# Side-chain replacements in a minibinder against dephospho-CoA kinase

The target was dephospho-CoA kinase from Fusobacteriaceae.

Target sequence: MIIGLTGGIASGKSTVSKYLAEKGFKVYDADKIAKDISEKKLVQEEIILTFGDKILDKNGNVDRKKIKEIVFENKEKLKQLNAIIHPKVIDFYKELKEQNTDEIIIFDVPLLFESGIDKFCDKILVVISDYEIQINRIVERDKIDRDLAEKIIKSQLSNEERIKKADVVIENNSSLEDLFEKVERFCERI

Starting binder sequence: METEEEKKRKLRASYLKKLLKWIEELKEEVLAAAADDDDEEETKEELNSIYFLLFFFKWLVYDDDD

Backbone model:
């Protein structure tokens, strides 16, 4: 059974994900998978072919700082990098779905619905927090102003939209102990 | 005097602002093209790819040593 785990920025999804991993579930974190894919030799060769030698350090390896600077020069360069990585991440999750296994596995995907990875999931668990709580957490964590924090939240699905698409909803508006208790109840039902 | 952490924070905010602006522009371009083409599946796939750019924010900006 494949459980999609998602939530809005600063909703506490990563805390739930870590808790599930500690309980022994196999968790496939989309951010880590994208990083691991980007570090593969054949993928780095594609990146070098796309952006040229100017992205290399003195040892001939891809320099992430140089890549970062180049792709944030214009949106077409960022799209080019995305076109290399995105299909490979989608293929990774597709292959996991096709594996013949009886175990419960977790697809930990921040933008599960927006990315389309939800189509590979059998059940969807959504972690939500109230809008003002999300704002306060983003401002404190990332040290950005409220205006920018609001733009990040609005770039994603609303909590109302997430609730409509979810099989299970966990609210994270209180203590960690309250959150873990809700996660335990979810684990008892699966 | 600015610390190295403050410089990193300002650069991350700058990249985030660019990313959010570009995502909105790209979404508008896809939706405008969809008005001339009723291939709903292709439009959904293009939007999914645009949203995947938000995964890059963590990989490109926060990297392992930060």
């Amino acid at each position: 059974m494949i459980i999609g785990l998602t939530g809005g920025i600063a909703s506490g999804k990563s805390t739930v994900s870590k808790y599930l991993a500690e309980k022994g579930f196999k968790v496939y974190d989309a951010d880590k998978i994208a990083k691991d894919i980007s570090e593969k030799k054949l993928v780095q060769e594609e990146i070098i072919l796309t952006f040229g030698d100017k992205i290399l350090d003195k040892n001939g390896n891809v320099d992430r700082k140089k890549i970062k600077e180049i792709v944030f020069e214009n949106k077409e360069k960022l799209k080019q990098l995305n076109a290399i990585i995105h299909p490979k991440v989608i293929d990774f999750y597709k292959e996991l779905k096709e594996q013949n296994t009886d175990e419960i596995i977790i697809f930990d995907v921040p933008l599960l619905f927006e990315s389309g990875i939800d189509k590979f999931c059998d059940k969807i668990l959504v972690v939500i927090s109230d809008y003002e709580i999300q704002i306060n957490r983003i401002v404190e964590r990332d040290k950005i102003d409220r205006d920018l924090a609001e733009k990040i939240i609005k770039s994603q699905l609303s909590n109302e939209e997430r609730i409509k698409k979810a099989d299970v909803v966990i609210e994270n508006n209180s203590s960690l102990e309250d959150l873990f208790e809700k996660v335990e109840r979810f684990c008892e039902r699966i | 005097m600015e610390t190295e952490e403050e410089k990193k924070r300002k650069l991350r905010a700058s990249y985030l602002k660019k990313l959010l602006k570009w995502i909105e522009e790209l979404k508008e371009e896809v939706l405008a093209a969809a008005a001339d083409d009723d291939d709903e599946e292709e439009t959904k796939e293009e939007l999914n790819s645009i949203y995947f750019l938000l995964f890059f924010f963590k990989w490109l900006v926060y990297d392992d040593d930060d």

All structures and binding outcomes below were computed, and none was measured experimentally.

## Trial 1

The binder received A13→R, L47→H and F56→L. F56 had packed against target L81, N82 and I85, while A13 had grazed target I144 and L148, and L47 target E114. Predicted affinity fell, and the parent sequence was kept. R13 formed a salt bridge with target D145, but L56 retained only N82, so lost hydrophobic packing may have outweighed the gain.

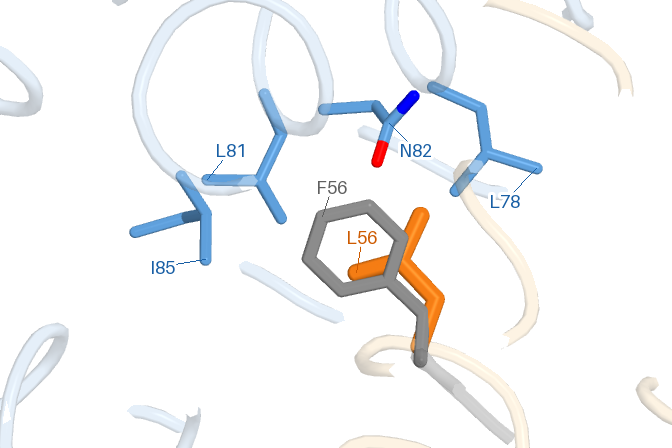
F56→L beside target L81, N82 and I85, with the old side chain gray, the new one orange and target residues blue. The close-ups each come from a single predicted structure, whose polar contacts are dashed; a bond that most other predictions lack is treated as absent in the text.

## Trial 2

L16→M, K58→E and Y62→L replaced residues that, respectively, packed on target L148 and I152, brushed D31 and hydrogen-bonded to D142. Predicted affinity was essentially unchanged, so the parent sequence stayed. M16 additionally reached target I144, perhaps offsetting the lost hydrogen bond and the like charges of E58 and target D31.

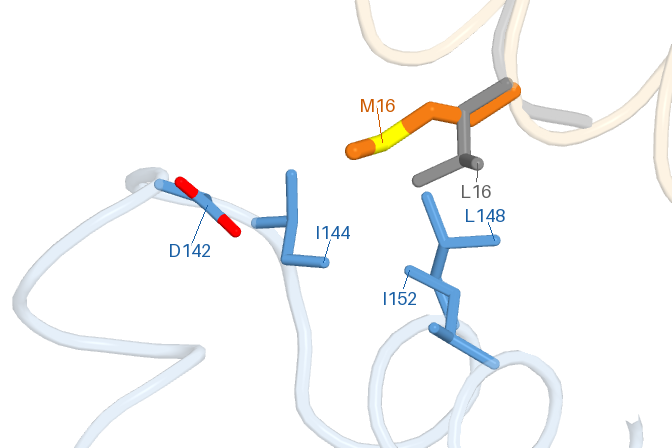
L16→M near target I144, L148 and I152.

## Trial 3

E25→K, L26→Q and E29→D altered the first helix, where both glutamates had paired with target K75 and L26 had lain against K75 and K79. The variant was far less likely to bind, by the model, and was dropped. It could not be placed reliably on the target. Reversing one charge and shortening the other acidic side chain plausibly disrupted the pairing with K75.

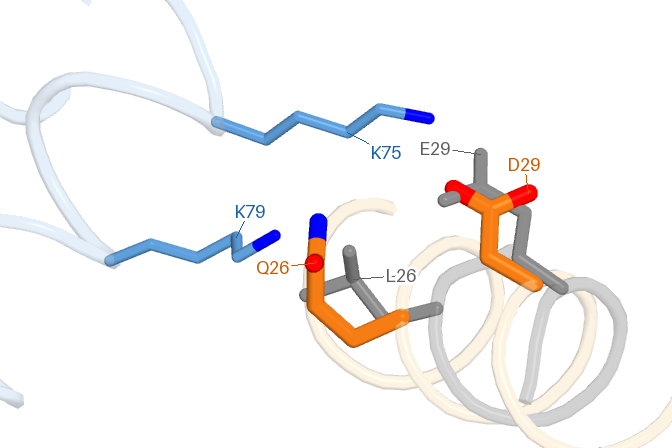
L26→Q and E29→D near target K75 and K79, with the variant superposed on the parent's pose.

## Trial 4

L19→F, E25→A and K58→R were combined. L19 had grazed target F72 and L78, E25 had bridged to K75, and K58 had brushed D31. The predicted effect was negative, leaving the parent sequence in place. F19 packed against both neighbours and R58 paired with target D31, but these gains apparently could not cover the loss of the E25 bridge and of contact between binder W59 and target S38.

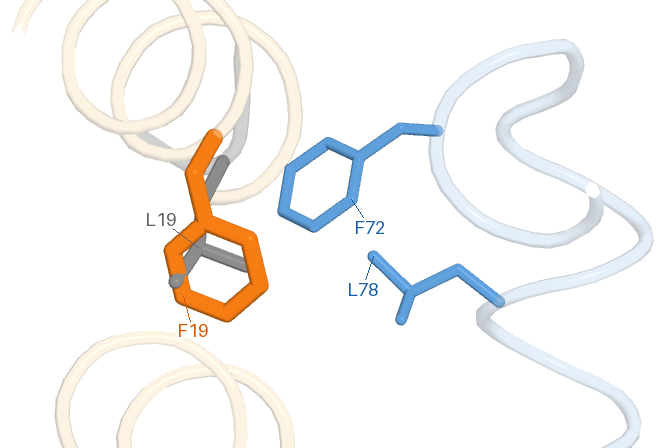
L19→F beside target F72 and L78.

## Trial 5

In the second helix came S49→A, Y51→F and F52→Y. S49 had hydrogen-bonded to target N82, Y51 had rested on E114, and F52 on I85, H86 and V89. The modelled interface deteriorated, and the variant was discarded. A49 kept only the backbone bond to N82, and Y52 exchanged target I85 for S115, possibly because its hydroxyl suited the largely nonpolar patch poorly.

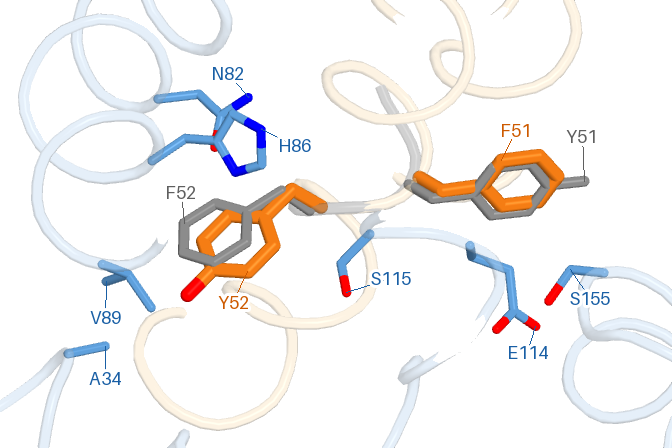
F52→Y and Y51→F near target H86, V89, E114 and S115.

## Trial 6

R9→V, L26→W and K58→E changed residues touching target K143, K75 and K79, and (faintly) D31, respectively. Predicted binding held about level, and the parent sequence remained. V9 still met K143, W26 kept only K79, and binder E29 gained a bridge to that lysine. E58 again sat near target D31 without a net penalty, suggesting tolerance at this position.

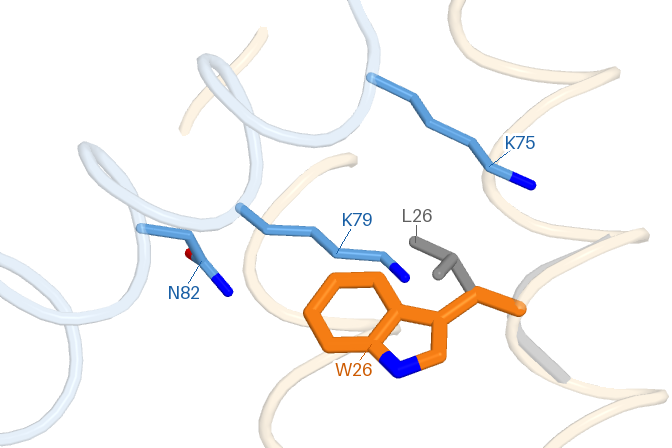
L26→W near target K75 and K79.

## Trial 7

The replacements were K17→R, S49→N and F56→V. K17 had lain on target L148, S49 had bonded to N82, and F56 had covered L81, N82 and I85. Predicted affinity rose, and the variant became the parent sequence. R17 bridged to target D145 and D147, N49 added a hydrogen bond to H86, and the smaller V56 preserved the phenylalanine's contacts. The new charge pairing was a plausible, though not isolated, cause.

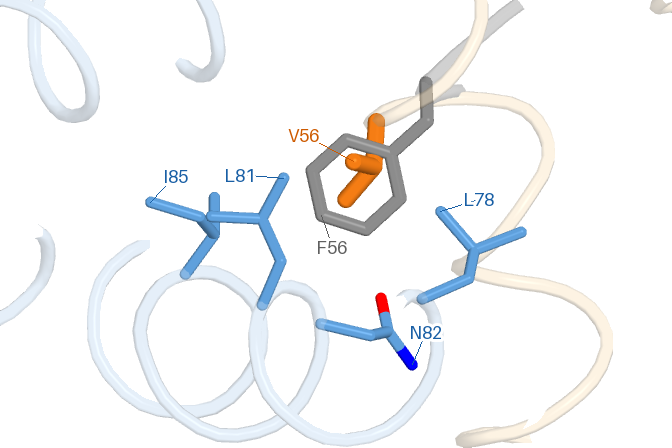
F56→V against target L81, N82 and I85.

## Trial 8

Y15→F, L47→I and F57→L were made together. Y15 had packed on target K68 and F72, F57 on F72, and L47 had skimmed E114. Predicted affinity fell sharply, and none was retained. F15 lost K68, while I47 and L57 made no lasting contact. Thinner aromatic packing around target K68 and F72 probably contributed.

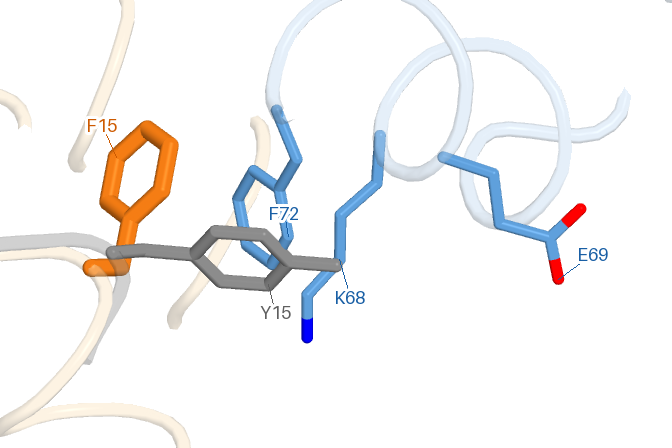
Y15→F near target K68 and F72.

## Trial 9

L11→E changed a first-helix residue with no persistent target contact. The modelled interface improved, and the replacement was carried forward. E11 formed a salt bridge with target K68, and binder W59 gained contacts with target E39, I47 and I85. The gain belonged to this lone replacement, probably because it put a complementary charge beside the lysine.

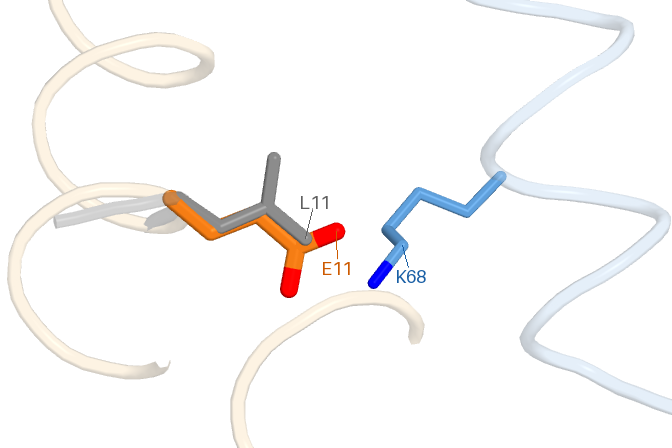
L11→E beside target K68.

## Trial 10

A13→N, R17→K and V56→H followed. A13 had grazed target I144 and L148, R17 had paired with D145 and D147, and V56 had packed on L81, N82 and I85. The predicted effect was strongly negative, so the parent sequence stood. K17 lost the aspartate pairing. H56 bonded to target N82, but its polar ring lay among L78, L81 and I85, where burial may have been costly.

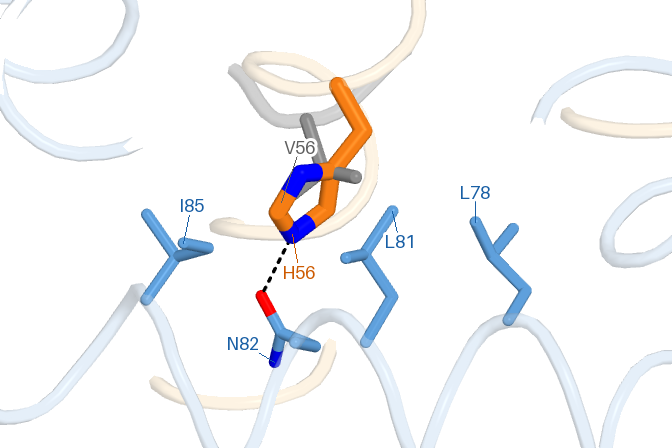
V56→H among target L78, L81, N82 and I85.

## Trial 11

R17→E, E29→Q and L60→R replaced residues that had engaged target D145 and D147, K75, and the I67, K68 and L81 patch, respectively. By the model, binding became much less likely, and the variant was set aside. The binder shifted: E17 paired with target K151, Q29 hydrogen-bonded to K75, and R60 lay on P110. Lost salt bridges and a charge replacing a packed leucine could both have contributed.

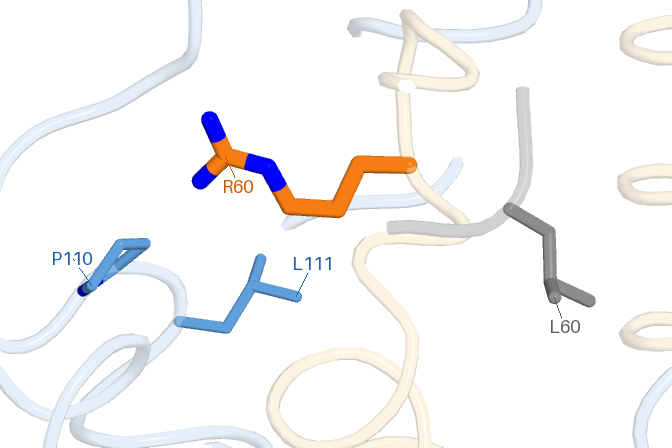
L60→R near target P110 and L111, with the old binder superposed on the new pose.

## Trial 12

The binder received Y15→R, L47→K and N48→M. Y15 had covered target K68 and F72, L47 had brushed E114, and N48 had bonded to the E114 backbone and touched S115. The modelled interface deteriorated markedly, and the parent sequence was kept. M48 lacked the hydrogen bond, R15 retained only F72, and binder E11 lost its bridge. Arginine may have been repelled by target K68.

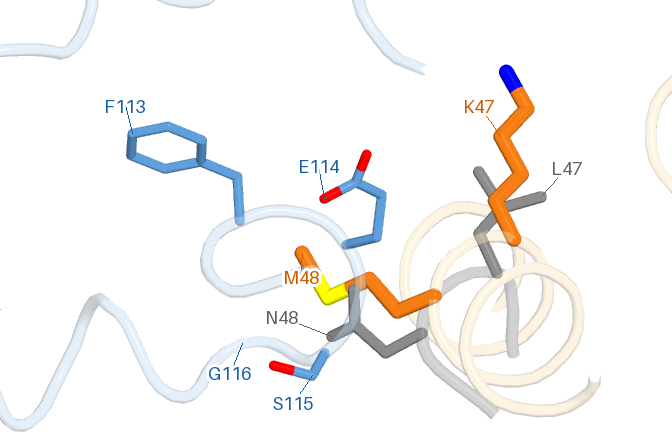
N48→M and L47→K near target E114 and S115.

## Trial 13

L47→V, F52→L and L60→M were tested. L47 had skimmed target E114, F52 had spanned N82, I85, H86 and V89, and L60 had met I67, K68 and L81. A large fall in predicted affinity ruled the variant out. M60 preserved the leucine's packing, whereas L52 reached only H86 and binder N48 lost its contacts, making the missing aromatic ring a likely cause.

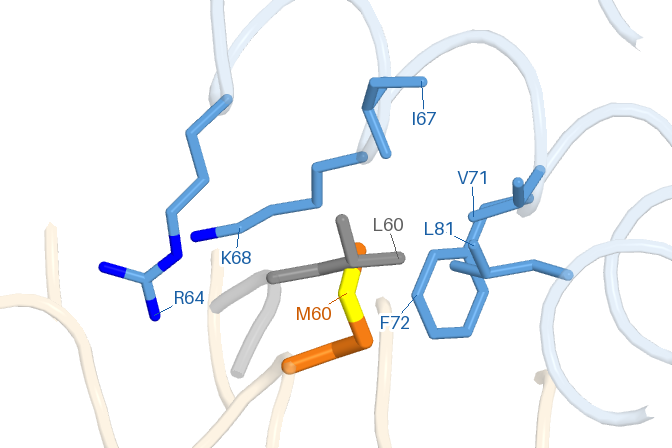
L60→M near target I67, K68 and L81.

## Trial 14

K44→E, N49→S and L53→M were introduced. K44 had made no stable contact, N49 had bonded to target N82 and H86, and L53 had packed on L78 and N82. The predicted effect was positive, and this variant became the parent sequence. E44 stayed clear of the target, and S49 gave up H86. The flexible M53 added packing on target K79 and a backbone hydrogen bond to N82, which may explain the gain.

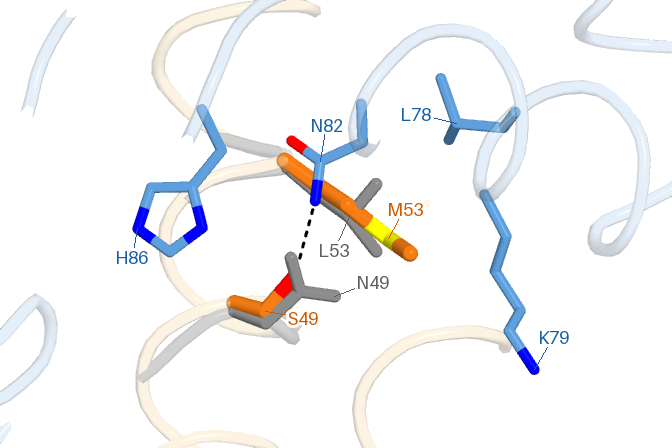
L53→M and N49→S near target L78, K79, N82 and H86.

## Trial 15

Y15→V, E25→M and K58→Y replaced residues contacting target K68 and F72, K75, and D31, respectively, with K58 by now forming a salt bridge. Predicted affinity dropped steeply, and the variant was not adopted. V15 kept only F72, M25 and Y58 made marginal contacts, and binder E11 and E29 also lost their bridges. This widespread loss of charge pairing probably contributed.

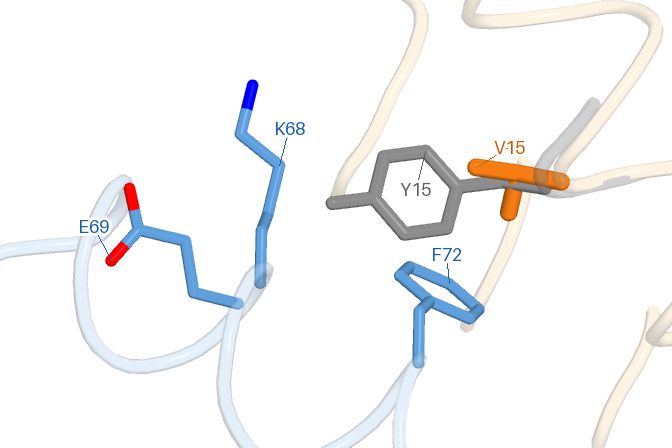
Y15→V near target K68 and F72.

## Final design and target preferences

The best design came from trial 14 and differed from the start by L11→E, K17→R, K44→E, L53→M and F56→V. Its predicted binding was far better, and its interface was modelled with confidence.

Final binder sequence: METEEEKKRKERASYLRKLLKWIEELKEEVLAAAADDDDEEETEEELNSIYFMLFVFKWLVYDDDD

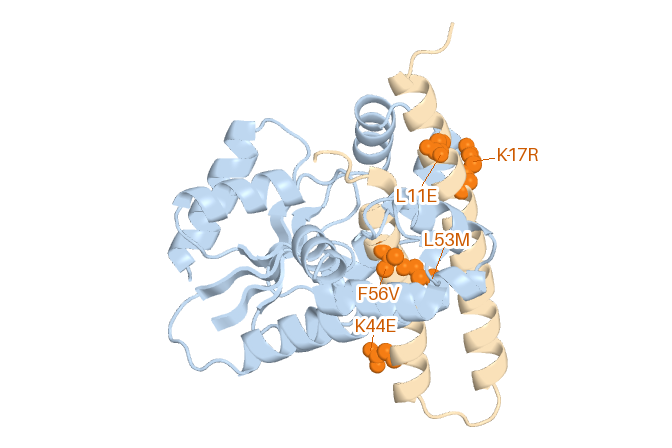
The final complex, with the target pale blue, the binder pale orange and side chains differing from the start as orange spheres.

The predictions favored charge complementarity along the binder's first helix: E11 facing target K68 (the only gain isolated), R17 facing D145 and D147, and E25 and E29 facing K75. They also favored binder Y15 against target K68 and F72, with F57 alongside on F72.

On the second helix, they favored a mainly hydrophobic face: aromatic F52 on target I85, H86 and V89, M53 on L78 and K79, compact V56 on L81 and I85, and L60 on I67 and L81. Binder N48 and S49 supplied hydrogen bonds to the target E114 backbone and N82. Binder F55 and W59 packed extensively but were never varied.

Although tested only in combination, the changes to avoid by these predictions were removing the acids facing target K75, replacing binder Y15 or F52, and putting polar or charged side chains at binder positions 56 and 60.